Scientist: Which surface does the binder cover on this target, a bacterial DJ-1/PfpI domain-containing protein?

The target sequence is: MANKKILLMIAGQEFQPIEYGHTKKVLEDNDIEVVTGSNVSGQAYATDGSVVHVNMVIPEIDMDLFDGIFLIGGAGALKSLDNGDVYNLLRTAEHEDKPYGAICVSPRILARAGVLAGKRATGWDEDEKLASIFEEYDVDYIHEPVVVDGNVVTARGPKQAEEFGKAIVRIVK

The starting minibinder is: RPLLPPADFGGLDPELRAVFYAFYDRNRAAWLAFYEEYGDLPDDEYYRKYAALSEELHSDFDEYRDEFDAFFAQ

Here is the predicted structure of the unmutated complex.
Amino acid sequence: MANKKILLMIAGQEFQPIEYGHTKKVLEDNDIEVVTGSNVSGQAYATDGSVVHVNMVIPEIDMDLFDGIFLIGGAGALKSLDNGDVYNLLRTAEHEDKPYGAICVSPRILARAGVLAGKRATGWDEDEKLASIFEEYDVDYIHEPVVVDGNVVTARGPKQAEEFGKAIVRIVK
Amino acid sequence: RPLLPPADFGGLDPELRAVFYAFYDRNRAAWLAFYEEYGDLPDDEYYRKYAALSEELHSDFDEYRDEFDAFFAQ
Repeated sequence: MANKKILLMIAGQEFQPIEYGHTKKVLEDNDIEVVTGSNVSGQAYATDGSVVHVNMVIPEIDMDLFDGIFLIGGAGALKSLDNGDVYNLLRTAEHEDKPYGAICVSPRILARAGVLAGKRATGWDEDEKLASIFEEYDVDYIHEPVVVDGNVVTARGPKQAEEFGKAIVRIVK
Repeated sequence: RPLLPPADFGGLDPELRAVFYAFYDRNRAAWLAFYEEYGDLPDDEYYRKYAALSEELHSDFDEYRDEFDAFFAQ
């Protein structure tokens, strides 16, 4: 059987490079194919100026091609990925019983998409706004660095990038 | 520590390239110093310091907003 294929979503500007780089490395070291998706085509730029190639822009993305979808954080994620097109990808993954998740600020996007309702999750909360967002969208906020609930993985931030990736591997394989 | 290569702005208009290199060289240097100095802190303390630096550098990004928007309009 072919390797599992995972869509990692990054913002075109100001994605978190540790979250992306470490998650991608863990997945690839475990024979999982990674495809990078974004709101932009061509190149995306991290908070530290690092650049990566984007494999697919959002309109090109068909969830039938993927075994799961995971959102990378960074200051640009809420600006670029918190929208209806991304919500629809997440809802499709949930409906098809495919793994999904997010790290850093991006669990808020999952909450707004409605795909964390009734689930346990975590995320970036240094601005102290995560609890109210999770309450609004019926998410059980677990104050742990990484939370796995079934096939859903959420994580707090860049220090958890490797652990986030390992949790994805366990769910997908 | 970051696993990604540094940016290469060689294809930009020379005036914008100088702005982008100055901005991203400063940001890259700041993050490398941060990880070296604070990488082993307990999570809560690490994230407080991370948030402070991120806010400072994001404010610098807003200063060059028009230049970045022109570049990213492709």

Colleague: Mostly loops, bordered by helix and strand, stretching from the target's Gln13 and Tyr45 to its Arg156 and Lys159. The binder lays two helices and its loops across them. Every structure and binding effect here is computed, and none is measured.

Scientist: What happens if the first step mutates the binder with His58→Asp and Phe72→Gln?

Colleague: The predicted effect is strongly negative, leaving no reliable binding pose. In the second helix, His58 hydrogen-bonds to the target's Glu14, while Phe72 lies against target Gln13 and Tyr45. Aspartate might repel Glu14, but this step cannot separate the mutations.

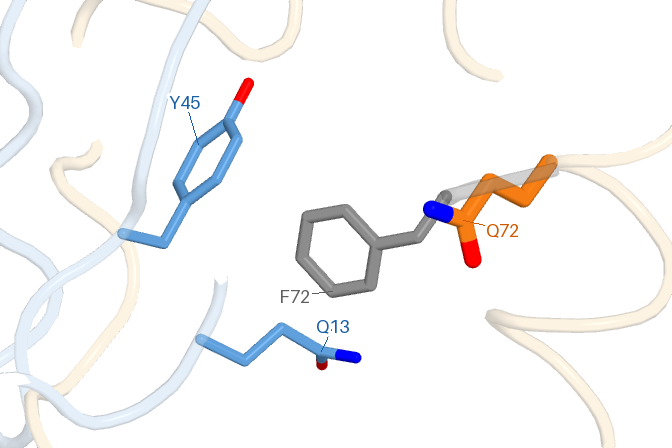
Phe72→Gln near target Gln13 and Tyr45, with the old side chain gray, the new one orange and target residues blue. Throughout, dashed lines are the polar contacts of just the one model drawn; the text counts only contacts that most of the models share.

Scientist: What about Phe9→Thr with Asp43→Glu?

Colleague: Their predicted effect is sharply negative. Loop residue Phe9 rests on the target's Tyr45, and helical Asp43 forms a salt bridge with target Lys159 and a hydrogen bond with Gln160. Threonine lacks the ring, and glutamate may be too long, though no dependable pose shows which matters.

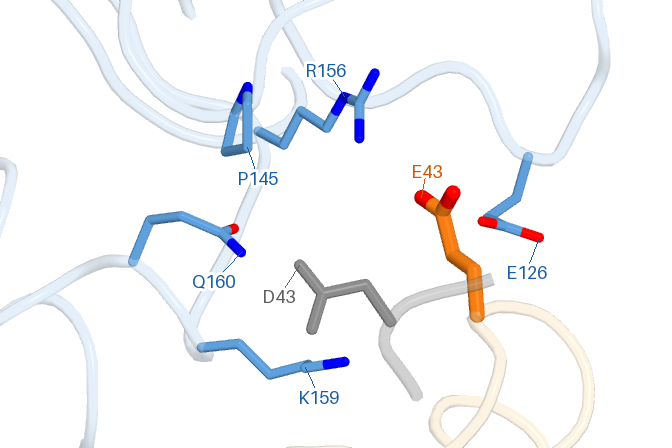
Asp43→Glu beside target Arg156, Lys159 and Gln160.

Scientist: And Asp43→Leu, Tyr47→Asn and Ala51→Leu, all in the second helix?

Colleague: Heavily negative in the prediction. Tyr47 lies across the target's Trp124 and Arg156 through Lys159, hydrogen-bonding to that loop's backbone and Gln160. Asparagine probably cannot reach as far. Leucine removes Asp43's charge and may overfill Ala51's space against target Trp124 and Glu126.

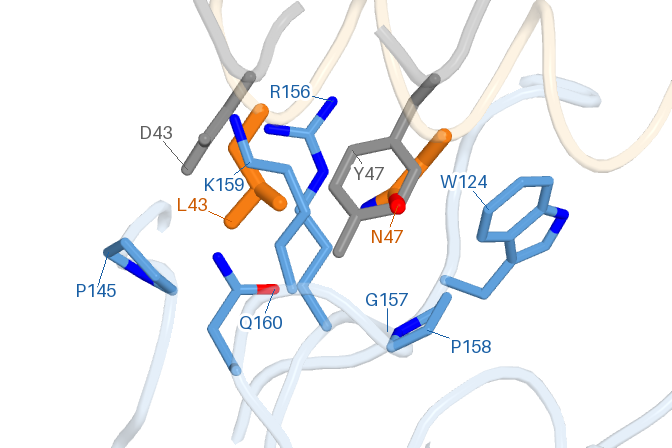
Tyr47→Asn and Asp43→Leu by target Trp124 and the Arg156 to Gln160 loop.

Scientist: How do Leu3→Pro, Phe9→Tyr and Asp43→Tyr fare?

Colleague: The model predicts a large negative effect. Leu3, in the opening loop, leans on the target's Gly21, His22 and Lys25, and proline could redirect it. Phe9 only gains a hydroxyl, whereas Asp43 loses the charge that pairs with target Lys159. Any could contribute.

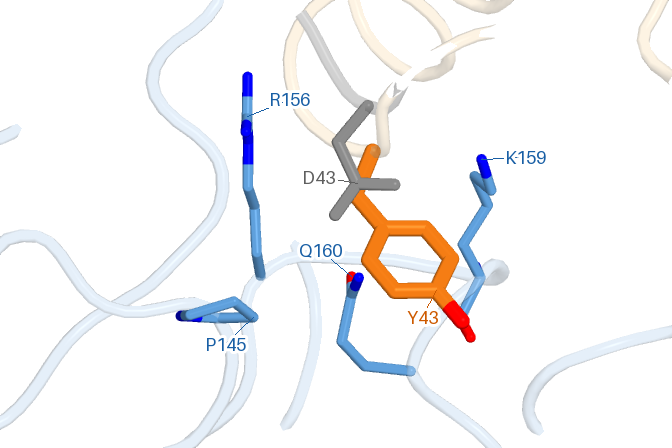
Asp43→Tyr near target Lys159 and Gln160.

Scientist: Suppose we take Asn27→Glu and Arg48→Lys?

Colleague: The predicted effect is markedly negative. Asn27, in the first helix, only grazes the target's Thr47 and Asp48, and binder Arg48 just brushes target Glu126. Such light contacts explain little, although the added glutamate might repel the target's Asp48.

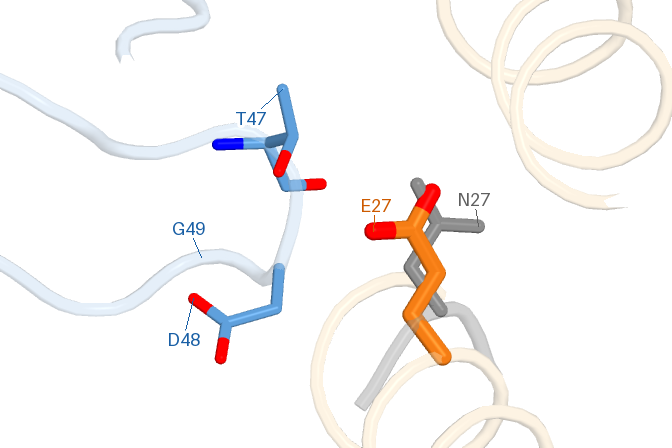
Asn27→Glu alongside target Thr47, Asp48 and Gly49.

Scientist: What does Phe72→Gln do alone?

Colleague: Its predicted effect is positive, making this the current lead. Glutamine keeps the packing against the target's Gln13 and Tyr45, and adds hydrogen bonds to Gln13 and the backbone of Gly12 and Gln43. An amide seems to satisfy polar groups that a phenyl ring cannot. Binder Arg65 also gains a salt bridge to target Glu14. This points to His58→Asp as the damaging mutation in the first step.

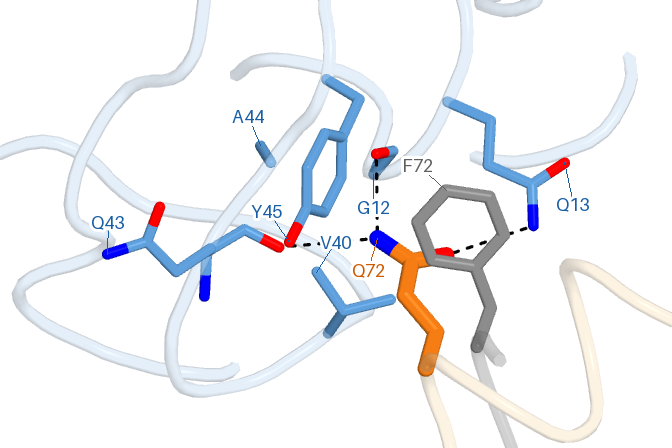
Phe72→Gln among target Gly12, Gln13, Gln43 and Tyr45.

Scientist: Keeping Gln72, what of Phe9→Val, Asp44→Ser and Tyr46→Ile?

Colleague: Against the current lead, the predicted effect is strongly negative. Serine cannot replace helical Asp44's salt bridge with the target's Arg156. Meanwhile, Phe9 and Tyr46 lose the rings that rest on target Tyr45 and Lys159, respectively. With no trustworthy pose, the causes remain entangled.

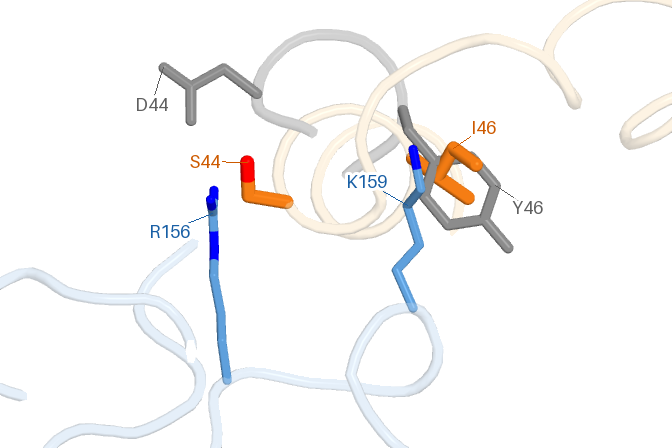
Asp44→Ser and Tyr46→Ile near target Arg156 and Lys159.

Scientist: And Pro42→Phe with Asp44→Lys?

Colleague: A large negative effect is predicted. Loop residue Pro42 hardly meets the target's Lys159, but may shape the turn into the second helix. Lysine at 44 puts a positive charge where aspartate paired with target Arg156, so repulsion is plausible.

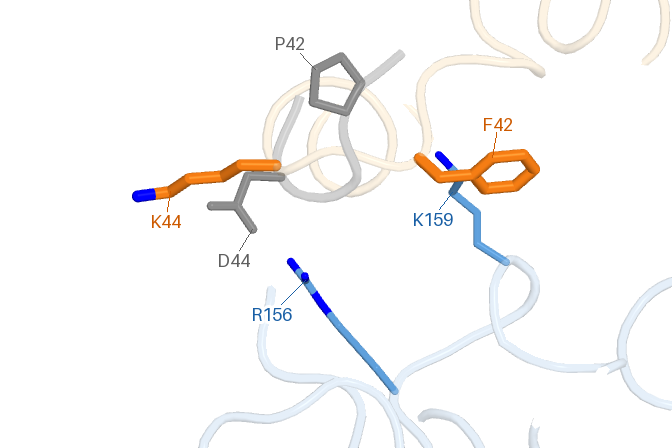
Pro42→Phe and Asp44→Lys next to target Arg156 and Lys159.

Scientist: What comes of Pro5→Gly, Pro6→Ala and Tyr46→Phe?

Colleague: The predicted effect is positive, and all three join the current lead. Gly5 retains proline's backbone hydrogen bond to the target's Val51, Ala6 remains peripheral, and Phe46 still lies against target Lys159. Binder Asp8 and Tyr35 gain hydrogen bonds to target Tyr45 and Gln16, respectively, while binder Arg1 and Ala7 lose theirs to target His22 and Gly49. Removing the prolines may let the loop resettle, but no mutation can take sole credit.

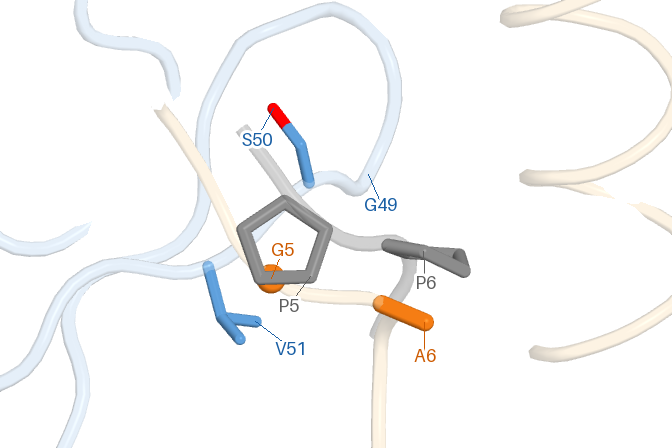
Pro5→Gly and Pro6→Ala along target Gly49, Ser50 and Val51.

Scientist: From there, how about Phe46→Leu and Arg65→Glu?

Colleague: Together they have a sharply negative predicted effect. Helical Arg65 sits near the target's like-charged Lys79, but also pairs with its Glu14. Reversing the charge may simply replace that salt bridge with repulsion. Leucine also removes the flat face that Phe46 offers target Lys159.

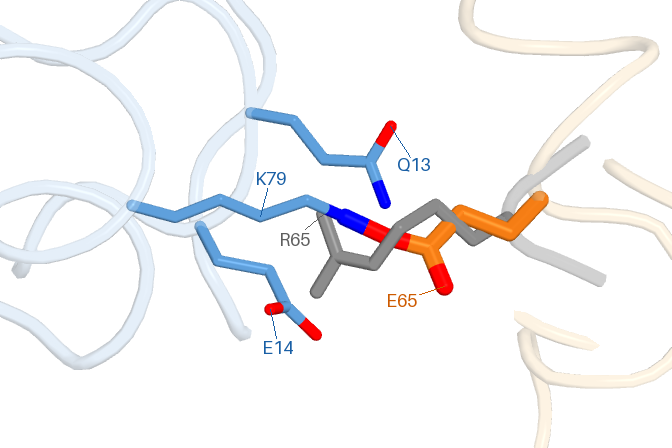
Arg65→Glu near target Gln13, Glu14 and Lys79.

Scientist: What about Tyr35→Ile, Asp40→Gly and Leu41→Ala?

Colleague: In the prediction, their effect is heavily negative. Tyr35, in the first helix, touches the target's Ile18 and hydrogen-bonds to Gln16, a bond isoleucine's side chain cannot make. Asp40 has no consistent target contact, but Leu41's backbone bonds to target Lys159, and trimming both might loosen the connecting loop.

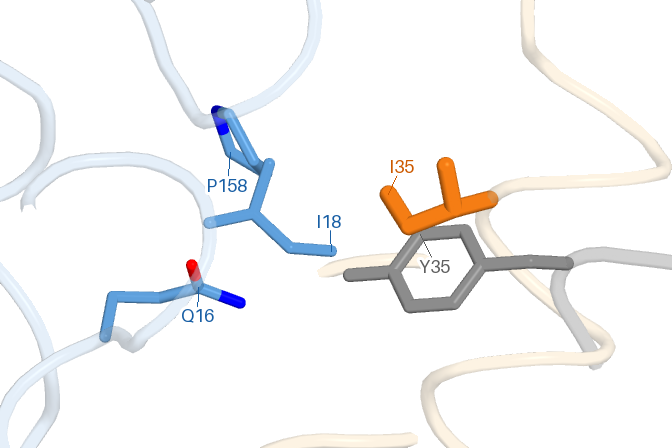
Tyr35→Ile beside target Gln16, Ile18 and Pro158.

Scientist: And Tyr24→Ala with Phe61→His?

Colleague: Here the predicted effect is positive, so both enter the current lead. In the second helix, His61 preserves phenylalanine's packing on the target's Gln13 and Glu14 and adds a hydrogen bond to Gln13. In the first, Ala24 gives up most of tyrosine's contact with target Asp48 and Gly49. Binder Asn27 now presses against that Asp48, and binder Arg28 bonds to it backbone to backbone, though Asp8 loses its bond to target Tyr45. Less bulk may let the helix approach, and a polar ring may suit Gln13, but neither is isolated.

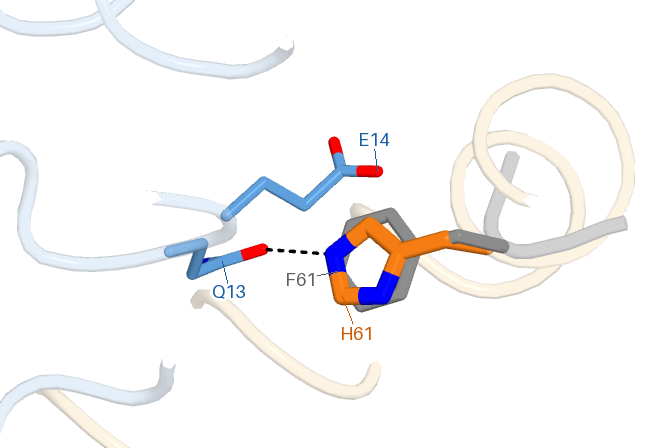
Phe61→His against target Gln13 and Glu14.

Scientist: What follows from Phe9→Val, Leu41→Asn and Phe46→Met?

Colleague: The predicted effect is strongly negative. The rings facing the target's Tyr45 and Lys159 disappear, and Leu41, whose backbone bonds to that lysine, turns polar. Lost packing or a disturbed loop could be responsible.

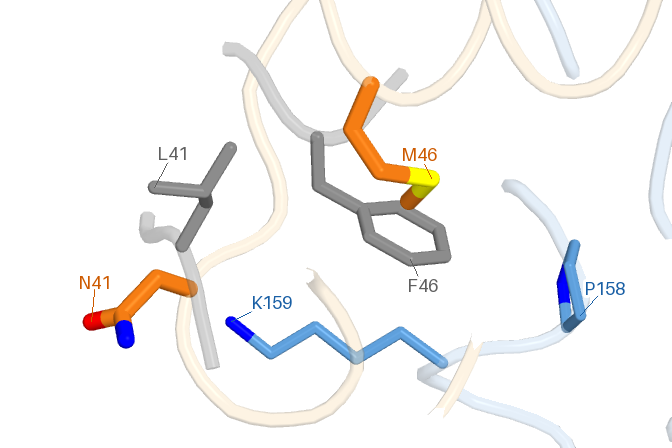
Phe46→Met and Leu41→Asn by target Pro158 and Lys159.

Scientist: How does Arg28→Pro fare?

Colleague: This single mutation has a large negative predicted effect. Arg28 shares a backbone hydrogen bond with the target's Asp48. Proline lacks an amide hydrogen and constrains the chain, so it probably disrupts that bond or the first helix itself.

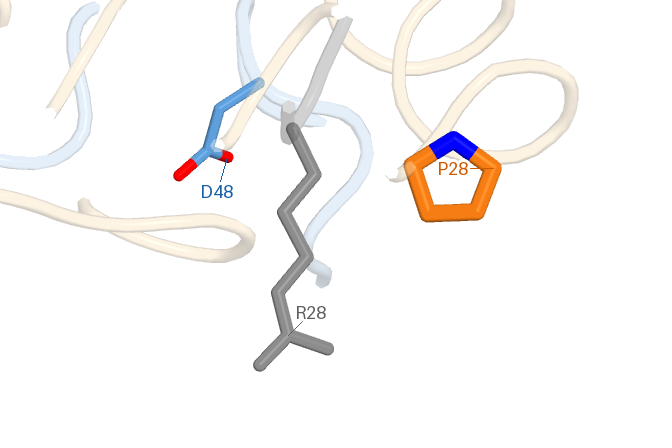
Arg28→Pro opposite target Asp48.

Scientist: What about Leu41→Phe with Leu57→Phe?

Colleague: Markedly negative, the model predicts. Leu41 contacts the target's Lys159 through its backbone, while helical Leu57 scarcely reaches target Glu14. Larger rings might disturb the binder's own packing, but the contacts don't settle it.

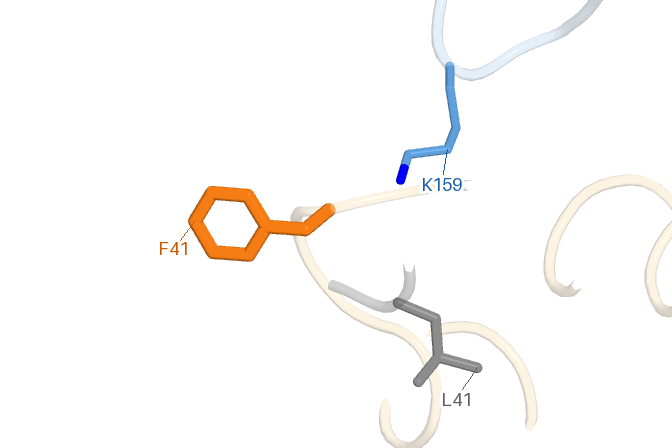
Leu41→Phe near target Lys159.

Scientist: And Leu41→Phe by itself?

Colleague: The predicted effect is again strongly negative, with no credible pose, so this mutation suffices. Phenylalanine could in principle make the same backbone bond to the target's Lys159. Since variants with alanine and asparagine also score poorly, albeit alongside other mutations, leucine's shape may hold the loop in position.

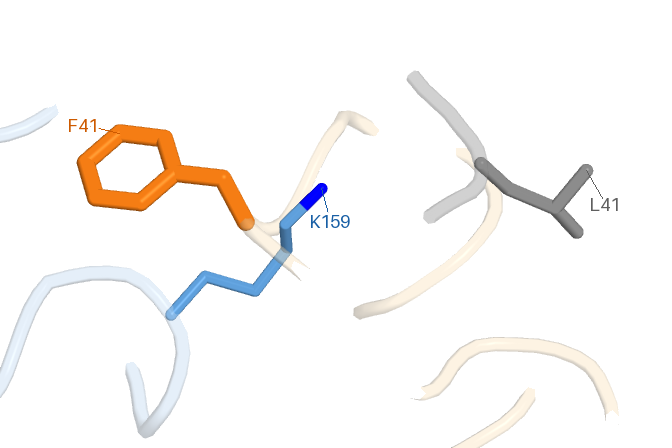
Leu41→Phe on its own beside target Lys159.

Scientist: Which design comes out best overall?

Colleague: The one carrying Pro5→Gly, Pro6→Ala, Tyr24→Ala, Tyr46→Phe, Phe61→His and Phe72→Gln. Its interface is confidently modelled, and its predicted binding is far better than the starting design's.

Its sequence is: RPLLGAADFGGLDPELRAVFYAFADRNRAAWLAFYEEYGDLPDDEFYRKYAALSEELHSDHDEYRDEFDAFQAQ

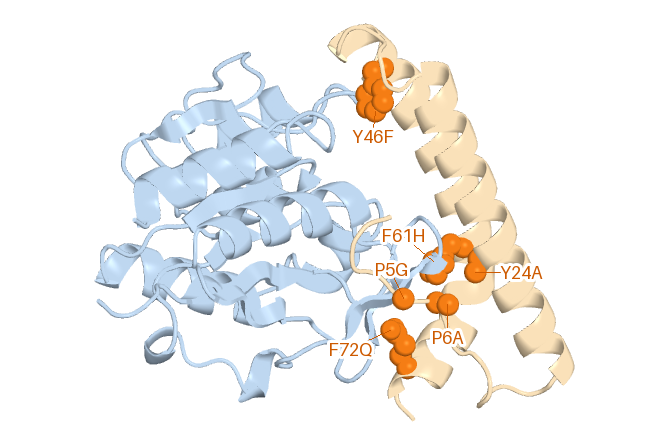
The whole final complex, with the target pale blue, the binder pale orange and side chains that differ from the start as orange spheres.

Scientist: So what does this target want from a binder?

Colleague: Around the target's Gln13 and Glu14, the predictions favor polar side chains that both pack and hydrogen-bond: binder Gln72, the clearest case, along with His58, His61 and positively charged Arg65. The target's Arg156 to Gln160 loop is best met by short acids at binder positions 43 and 44, rings at 46 and 47, and leucine at 41. Binder Phe9, Phe68 and Phe71 cover target Tyr45, while binder Tyr35 and Tyr50 offer hydrogen bonds to target Gln16. The predictions also lean toward small residues at binder positions 5, 6 and 24.

They argue against proline at 28 and phenylalanine at 41. Less certainly, because those mutations come in groups, they discourage acids facing target Glu14 or Asp48, a positive charge facing target Arg156, and removing the rings at binder positions 9, 35, 46 and 47.